Designing a minibinder against a 2'-5' RNA ligase

The target is a 2'-5' RNA ligase from Saccharopolyspora, or possibly one domain of it, with this sequence: MPHAAQVRNHTRWRPGWNTGRTSYAWLLSLTDQPGLRTLVNQYQYALRDLPGFDLVPLEWLHILLQEVGFTDQVGDDQLHRLVAAVREHLAATPAPTLAFHHAVVLPESLALPAEPQSTVLELRQLIRRTCQDVLGEDAVPPEPEETERYLNIAHSTDEGPAIFAVTALSATPVSPTTAKATGLSLVRLNRDHSNSEWEVVEELPFGG

The starting design is a 72-residue minibinder: MENIEVFSVELSTDDDGNKVIKADTDKGLQIYTFEKDEDDDEGTHKLYYKLNGESIEQIFPNSQLKFLKRLL

All structures and effects described here come from a computational model and, though plausible, remain unverified.

The binder's strands and helix lie against a target helix bearing I163, F164, V166, T167 and A168, making mostly nonpolar contacts. Its N-terminal loop runs alongside the target's own N terminus, forming backbone hydrogen bonds with target H3 and A5. The binder's helix also reaches the target loop around D49, L50 and P51, where binder R70 forms a salt bridge with D49. Each candidate carries one or more substitutions in the binder and is compared with the current lead, initially the starting design.

Candidate 1. The binder is changed by I4L/V9E, and predicted binding is impaired. In the lead, loop residue I4 packs and pairs its backbone with target A5, while V9, on the first strand, rests on target V166 and T167. The variant has no reliable modelled pose. Glutamate may be costly to bury there, or leucine may fit the loop poorly; the paired test cannot separate these explanations.

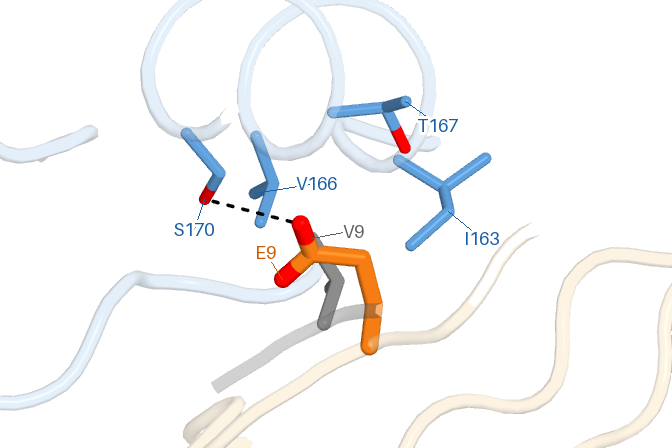
V9E beside target I163, V166, T167 and S170, with the old side chain gray, the new one orange and target residues blue, as in all close-ups. Each close-up shows one of several predicted models, with close polar atoms joined by dashes; only those that persist from model to model count as bonds in the text.

Candidate 2. With I21P, predicted binding goes down sharply. Binder I21 projects from the second strand onto target I163 and T167, and with proline the model cannot place the binder confidently. Proline has less nonpolar reach and lacks the backbone NH used in strand pairing, so both packing and fold could suffer.

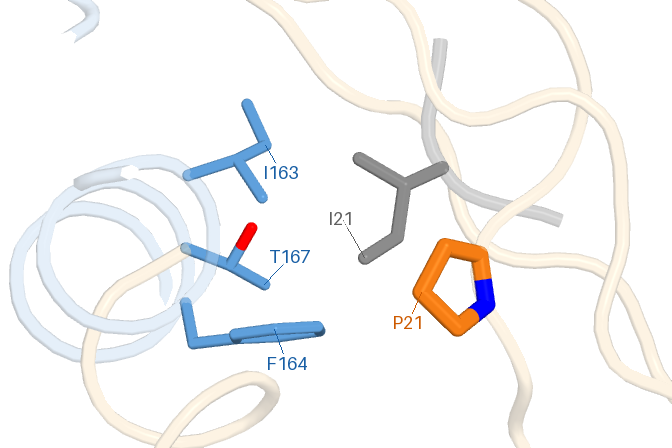
I21P laid onto the lead's pose, with target I163, F164 and T167.

Candidate 3. The computed outcome of I21Q is a large loss of binding to the target. Again no dependable pose emerges. Glutamine is compatible with a strand and long enough to reach target I163 and T167, which suggests that the trouble is its polar amide replacing a branched hydrocarbon.

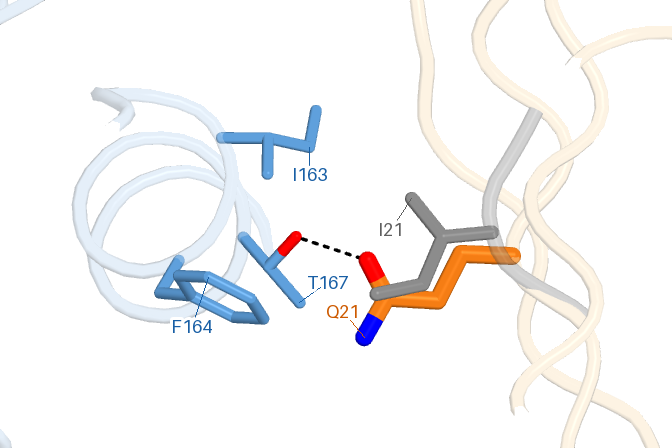
I21Q near target I163, F164 and T167.

Candidate 4. With I21S, the binder likely ranks far below the current lead. Its placement is also uncertain. Serine is small and polar, and probably leaves target I163 and T167 poorly covered. Together, these failures suggest that position 21 needs a substantial hydrophobic side chain.

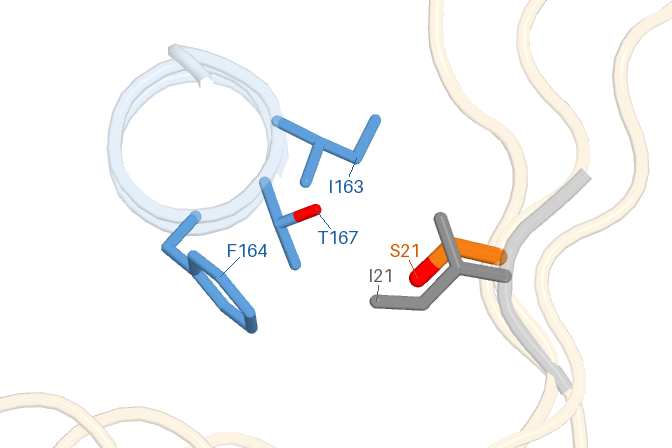
I21S near target I163, F164 and T167.

Candidate 5. The V9N variant's predicted affinity is about the same as the lead's. Valine's packing on target V166 and T167 gives way to hydrogen bonds from asparagine to target T167 and S170, and binder L47 gains contact with target F164. The nearby hydroxyl groups apparently allow a polar alternative to packing, without net benefit. The lead keeps V9.

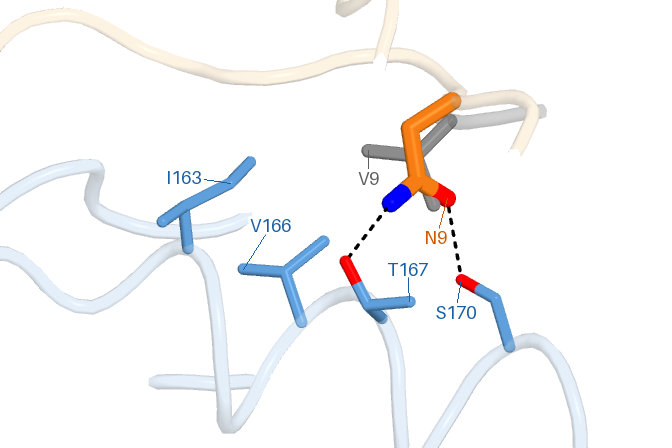
V9N with target I163, V166, T167 and S170.

Candidate 6. Changing the binder by V9R has essentially no net effect on modelled binding. Arginine packs on target I163 and T167, and the pose shifts. The N-terminal pairing slips too: binder E2 and I4 now hydrogen-bond to the backbone of target A5 and H3, replacing I4 and V6, while binder V6 moves from target A5 to V166. These exchanges seem to balance, and the lead is unchanged.

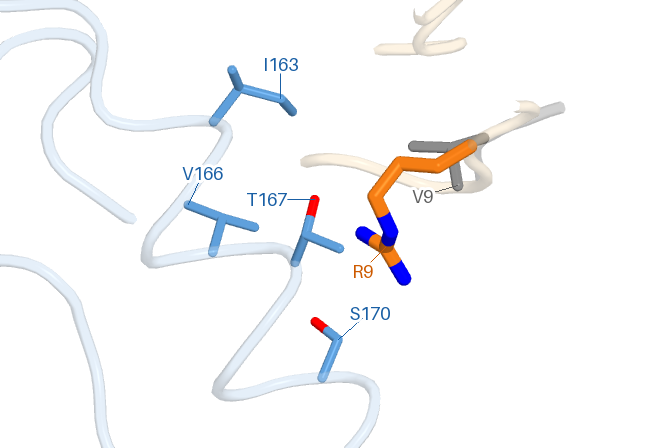
V9R with target I163, V166, T167 and S170, the old binder laid onto the new pose.

Candidate 7. With F34Y/S63Q, predicted binding stays roughly where it is. On the third strand, tyrosine packs against target F164 as phenylalanine does, so the aromatic contact survives the added hydroxyl. In the binder's helix, S63 only grazes target P51, and glutamine finds no lasting partner. Neither substitution is kept.

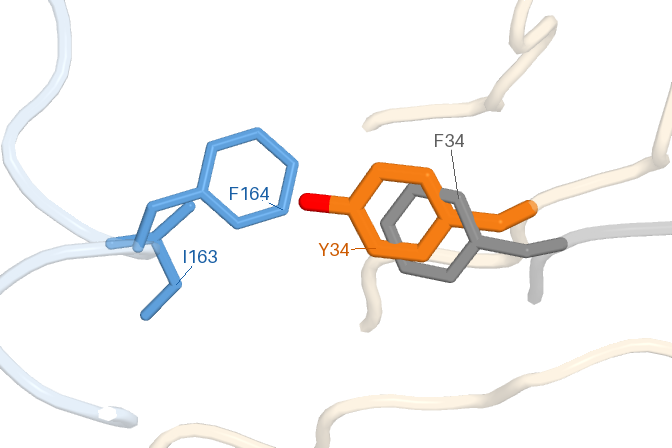
F34Y beside target I163 and F164.

Candidate 8. The predicted outcome of F7W/Y32K is a large loss of binding. In the lead, F7 on the first strand lies against target P2, and Y32 on the third covers target I163. The variant yields no trustworthy pose. Tryptophan may be too bulky, or charged lysine a poor replacement for a ring on a hydrophobic surface, but neither can be singled out.

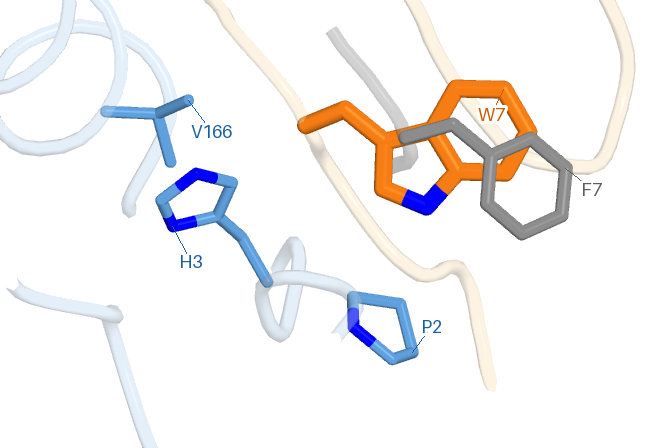
F7W laid onto the lead's pose, with target P2, H3 and V166.

Candidate 9. With I4V/V6I, the binder likely ranks above the current lead. Both loop residues retain their backbone hydrogen bonds, position 4 to target A5 and position 6 to target H3, and both still pack on A5. The longer I6 also reaches target V166, while binder F67 gains contact with target F164. Bridging the target's N terminus and helix plausibly helps, although the gain belongs to the pair. This candidate becomes the lead.

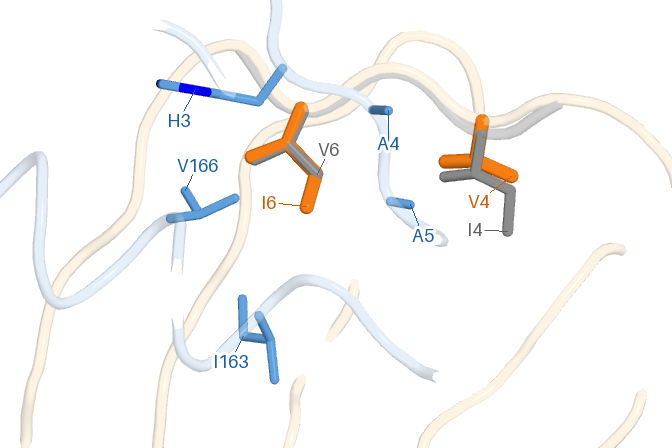
I4V/V6I with target H3, A4, A5, I163 and V166.

Candidate 10. The I6R variant's computed affinity is far lower than the lead's. Binder I6 nestles against target A5 and V166 while pairing its backbone with target H3; with arginine, no convincing pose is found. Since valine and isoleucine both fit here, the site probably calls for a compact nonpolar group and cannot accommodate a long, charged one.

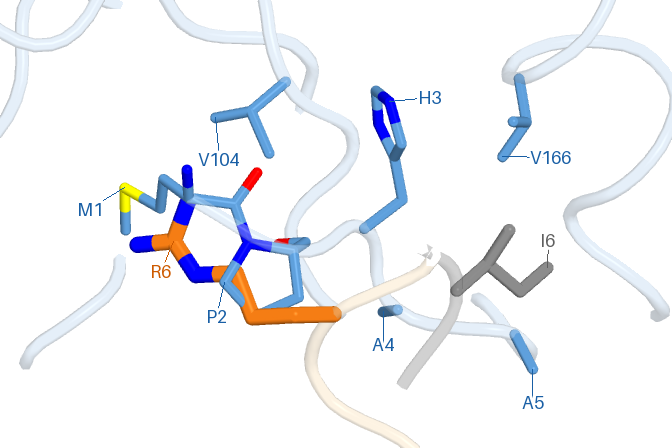
I6R laid onto the lead's pose, with target P2, H3, A4, A5 and V166 among the residues drawn.

Candidate 11. The substitution L11S leaves predicted binding essentially unchanged. Binder L11, on the first strand, packs on target T167, which serine scarcely reaches. Elsewhere, binder F67 trades target F164 for P51, and binder L71 picks up F164. Binder M1 leaves target Q6, and the salt bridge from binder R70 to target D49 disappears. Neither the leucine contact nor that salt bridge appears indispensable. The lead stands.

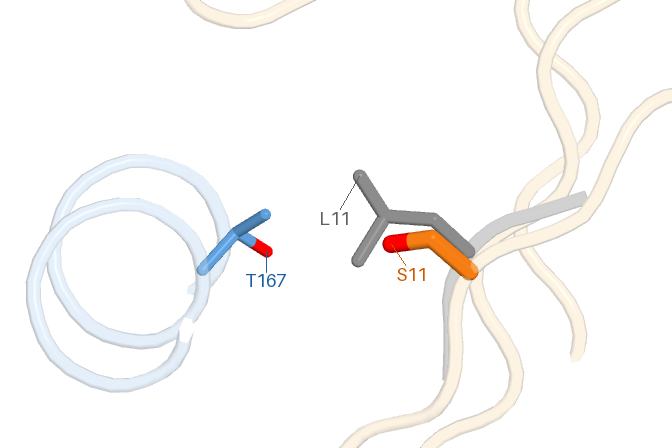
L11S beside target T167.

Candidate 12. With L11M/Y32P, modelled binding goes down. Methionine preserves the packing on target T167, but proline almost loses touch with target I163. Binder S63 gains target P51, while binder F67 leaves target F164 and binder R70 loses its hydrogen bond to the backbone of target A46. Because position 11 tolerates serine, proline in the third strand is the likelier cause, though it is not tested alone.

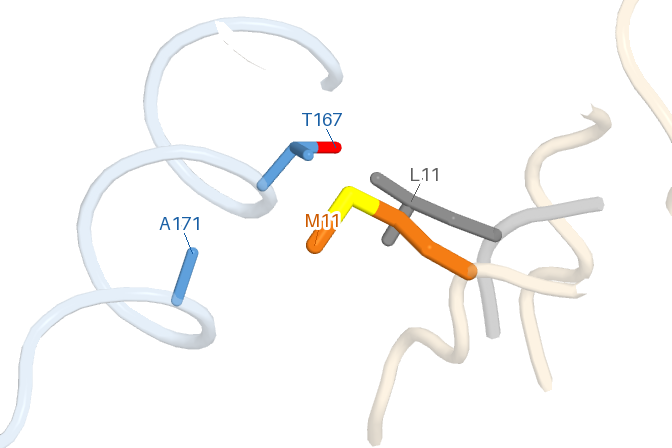
L11M with target T167 and A171.

Candidate 13. The expected outcome of Q58V is no real change in binding. Binder Q58, on the fifth strand, merely brushes target P161, and valine makes no persistent contact. Binder F60 and F67 both lose their packing on target F164, and the contacts do not explain why this costs so little. The lead retains Q58.

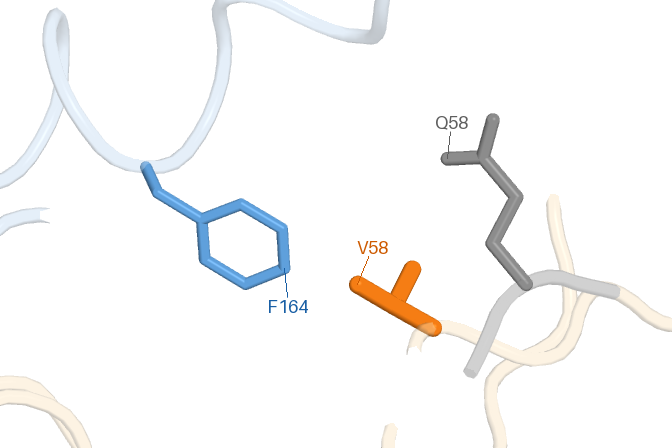
Q58V with target F164, the old binder laid onto the new pose.

Candidate 14. With I21L/F67Q, the binder likely ranks far below the current lead. Leucine keeps target I163 but loses T167. In the binder's helix, F67 spans target D49, L50, F164 and A168, whereas glutamine touches only D49. Binder L68 and L72 take over from L71 on target T167, and binder R70 loses its hydrogen bond to target A46. Losing the ring's broad nonpolar coverage is a plausible cause, but the changed branching at position 21 may also matter.

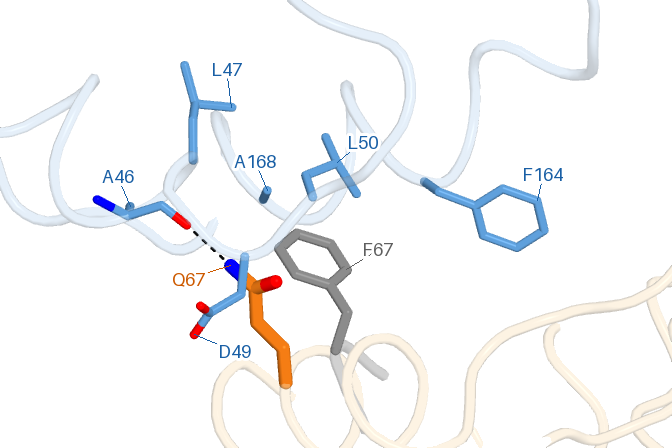
F67Q among target A46, L47, D49, L50, F164 and A168.

Candidate 15. The Q64M variant's predicted affinity is higher than the lead's. In the binder's helix, Q64 packs on target P51 and F164; methionine keeps these contacts and adds target L50. A flexible nonpolar chain presumably suits this hydrophobic patch better than an amide does. Binder P61 also meets target P51, although binder F67 loses target F164 and binder R70 its hydrogen bond to target A46. Q64M is carried into the new lead.

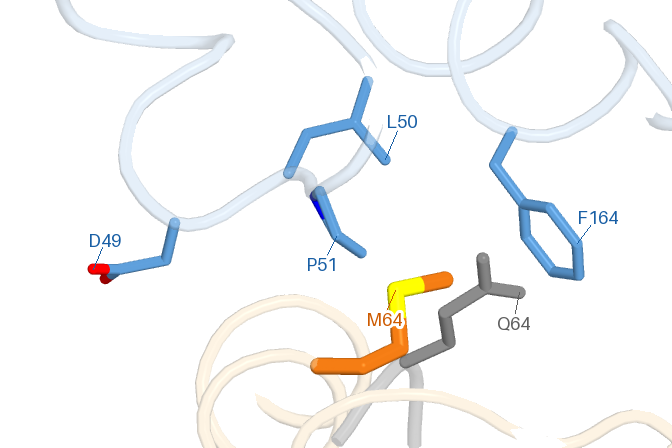
Q64M with target D49, L50, P51 and F164.

Candidate 16. Changing the binder by Y32D severely impairs predicted binding. Tyrosine covers target I163, but aspartate hardly contacts it, and binder L11 comes away from target T167. A short, charged side chain is probably a poor partner for isoleucine. This single substitution supports the value of the ring, in keeping with the losses seen in the pairs containing Y32K and Y32P.

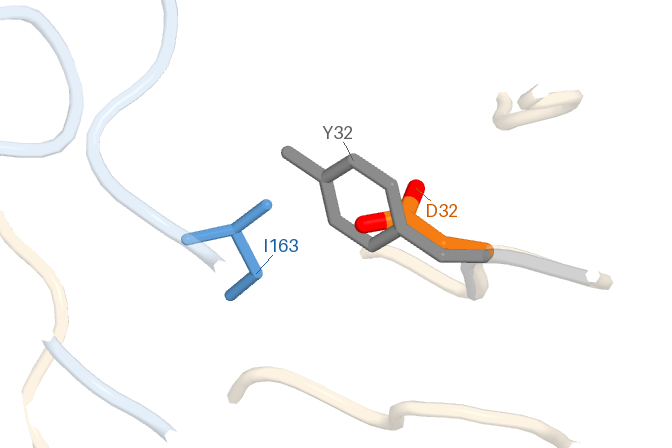
Y32D beside target I163.

Candidate 17. With K36Y, predicted binding goes up. Neither lysine nor tyrosine at this loop position contacts the target consistently. Elsewhere, binder L47 gains packing on target P161, binder Q58 hydrogen-bonds to target Q6, and binder S63 meets target P51. Binder P61 leaves P51, and binder F67 leaves target D49. The effect may be indirect, through the binder's conformation, but the contacts establish no mechanism. K36Y is retained.

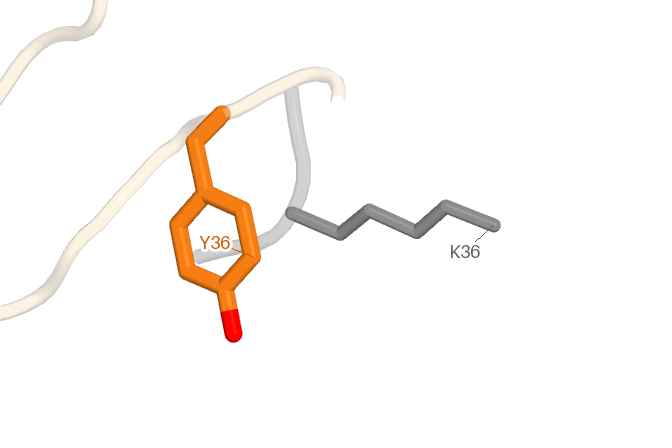
K36Y, with the old binder laid onto the new pose and no target residue close enough to draw.

The best design overall combines I4V/V6I/K36Y/Q64M. It has a confidently modelled interface and is predicted to bind far better than the starting design.

Its sequence is: MENVEIFSVELSTDDDGNKVIKADTDKGLQIYTFEYDEDDDEGTHKLYYKLNGESIEQIFPNSMLKFLKRLL

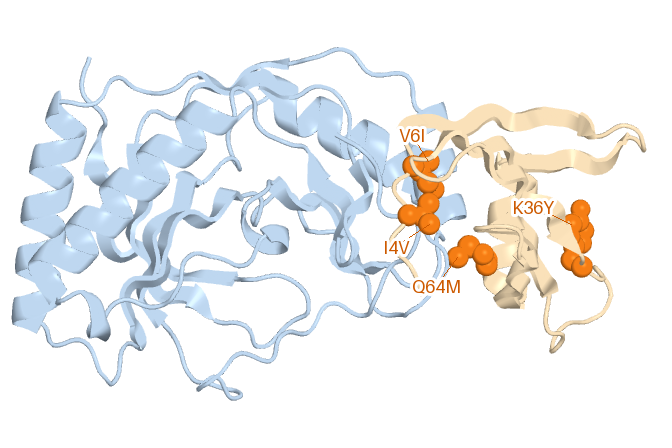
The final complex, with the target pale blue, the binder pale orange and side chains that differ from the start as orange spheres.

For this target, the predictions favor close hydrophobic coverage of the helix from I163 to A168. The clearest needs are isoleucine at binder position 21, against target I163 and T167, and an aromatic ring such as tyrosine at 32, against I163. Target F164 is surrounded by binder F34, L47, F60, M64, F67, L68 and L71. Within that cluster, methionine is preferred to glutamine at 64, where it also covers target L50 and P51, and phenylalanine is probably worth keeping at 67.

At the target's N terminus, the predictions favor backbone pairing with H3 and A5, supported by compact branched side chains, best as binder V4 and I6 together. Tyrosine at binder position 36 helps for reasons that remain unclear. There is more freedom at binder positions 9, 11 and 58, and position 34 accepts tyrosine, though glutamate at 9 remains suspect. The changes to avoid are polar residues or proline at 21, charge or probably proline at 32, and a long charged side chain at 6.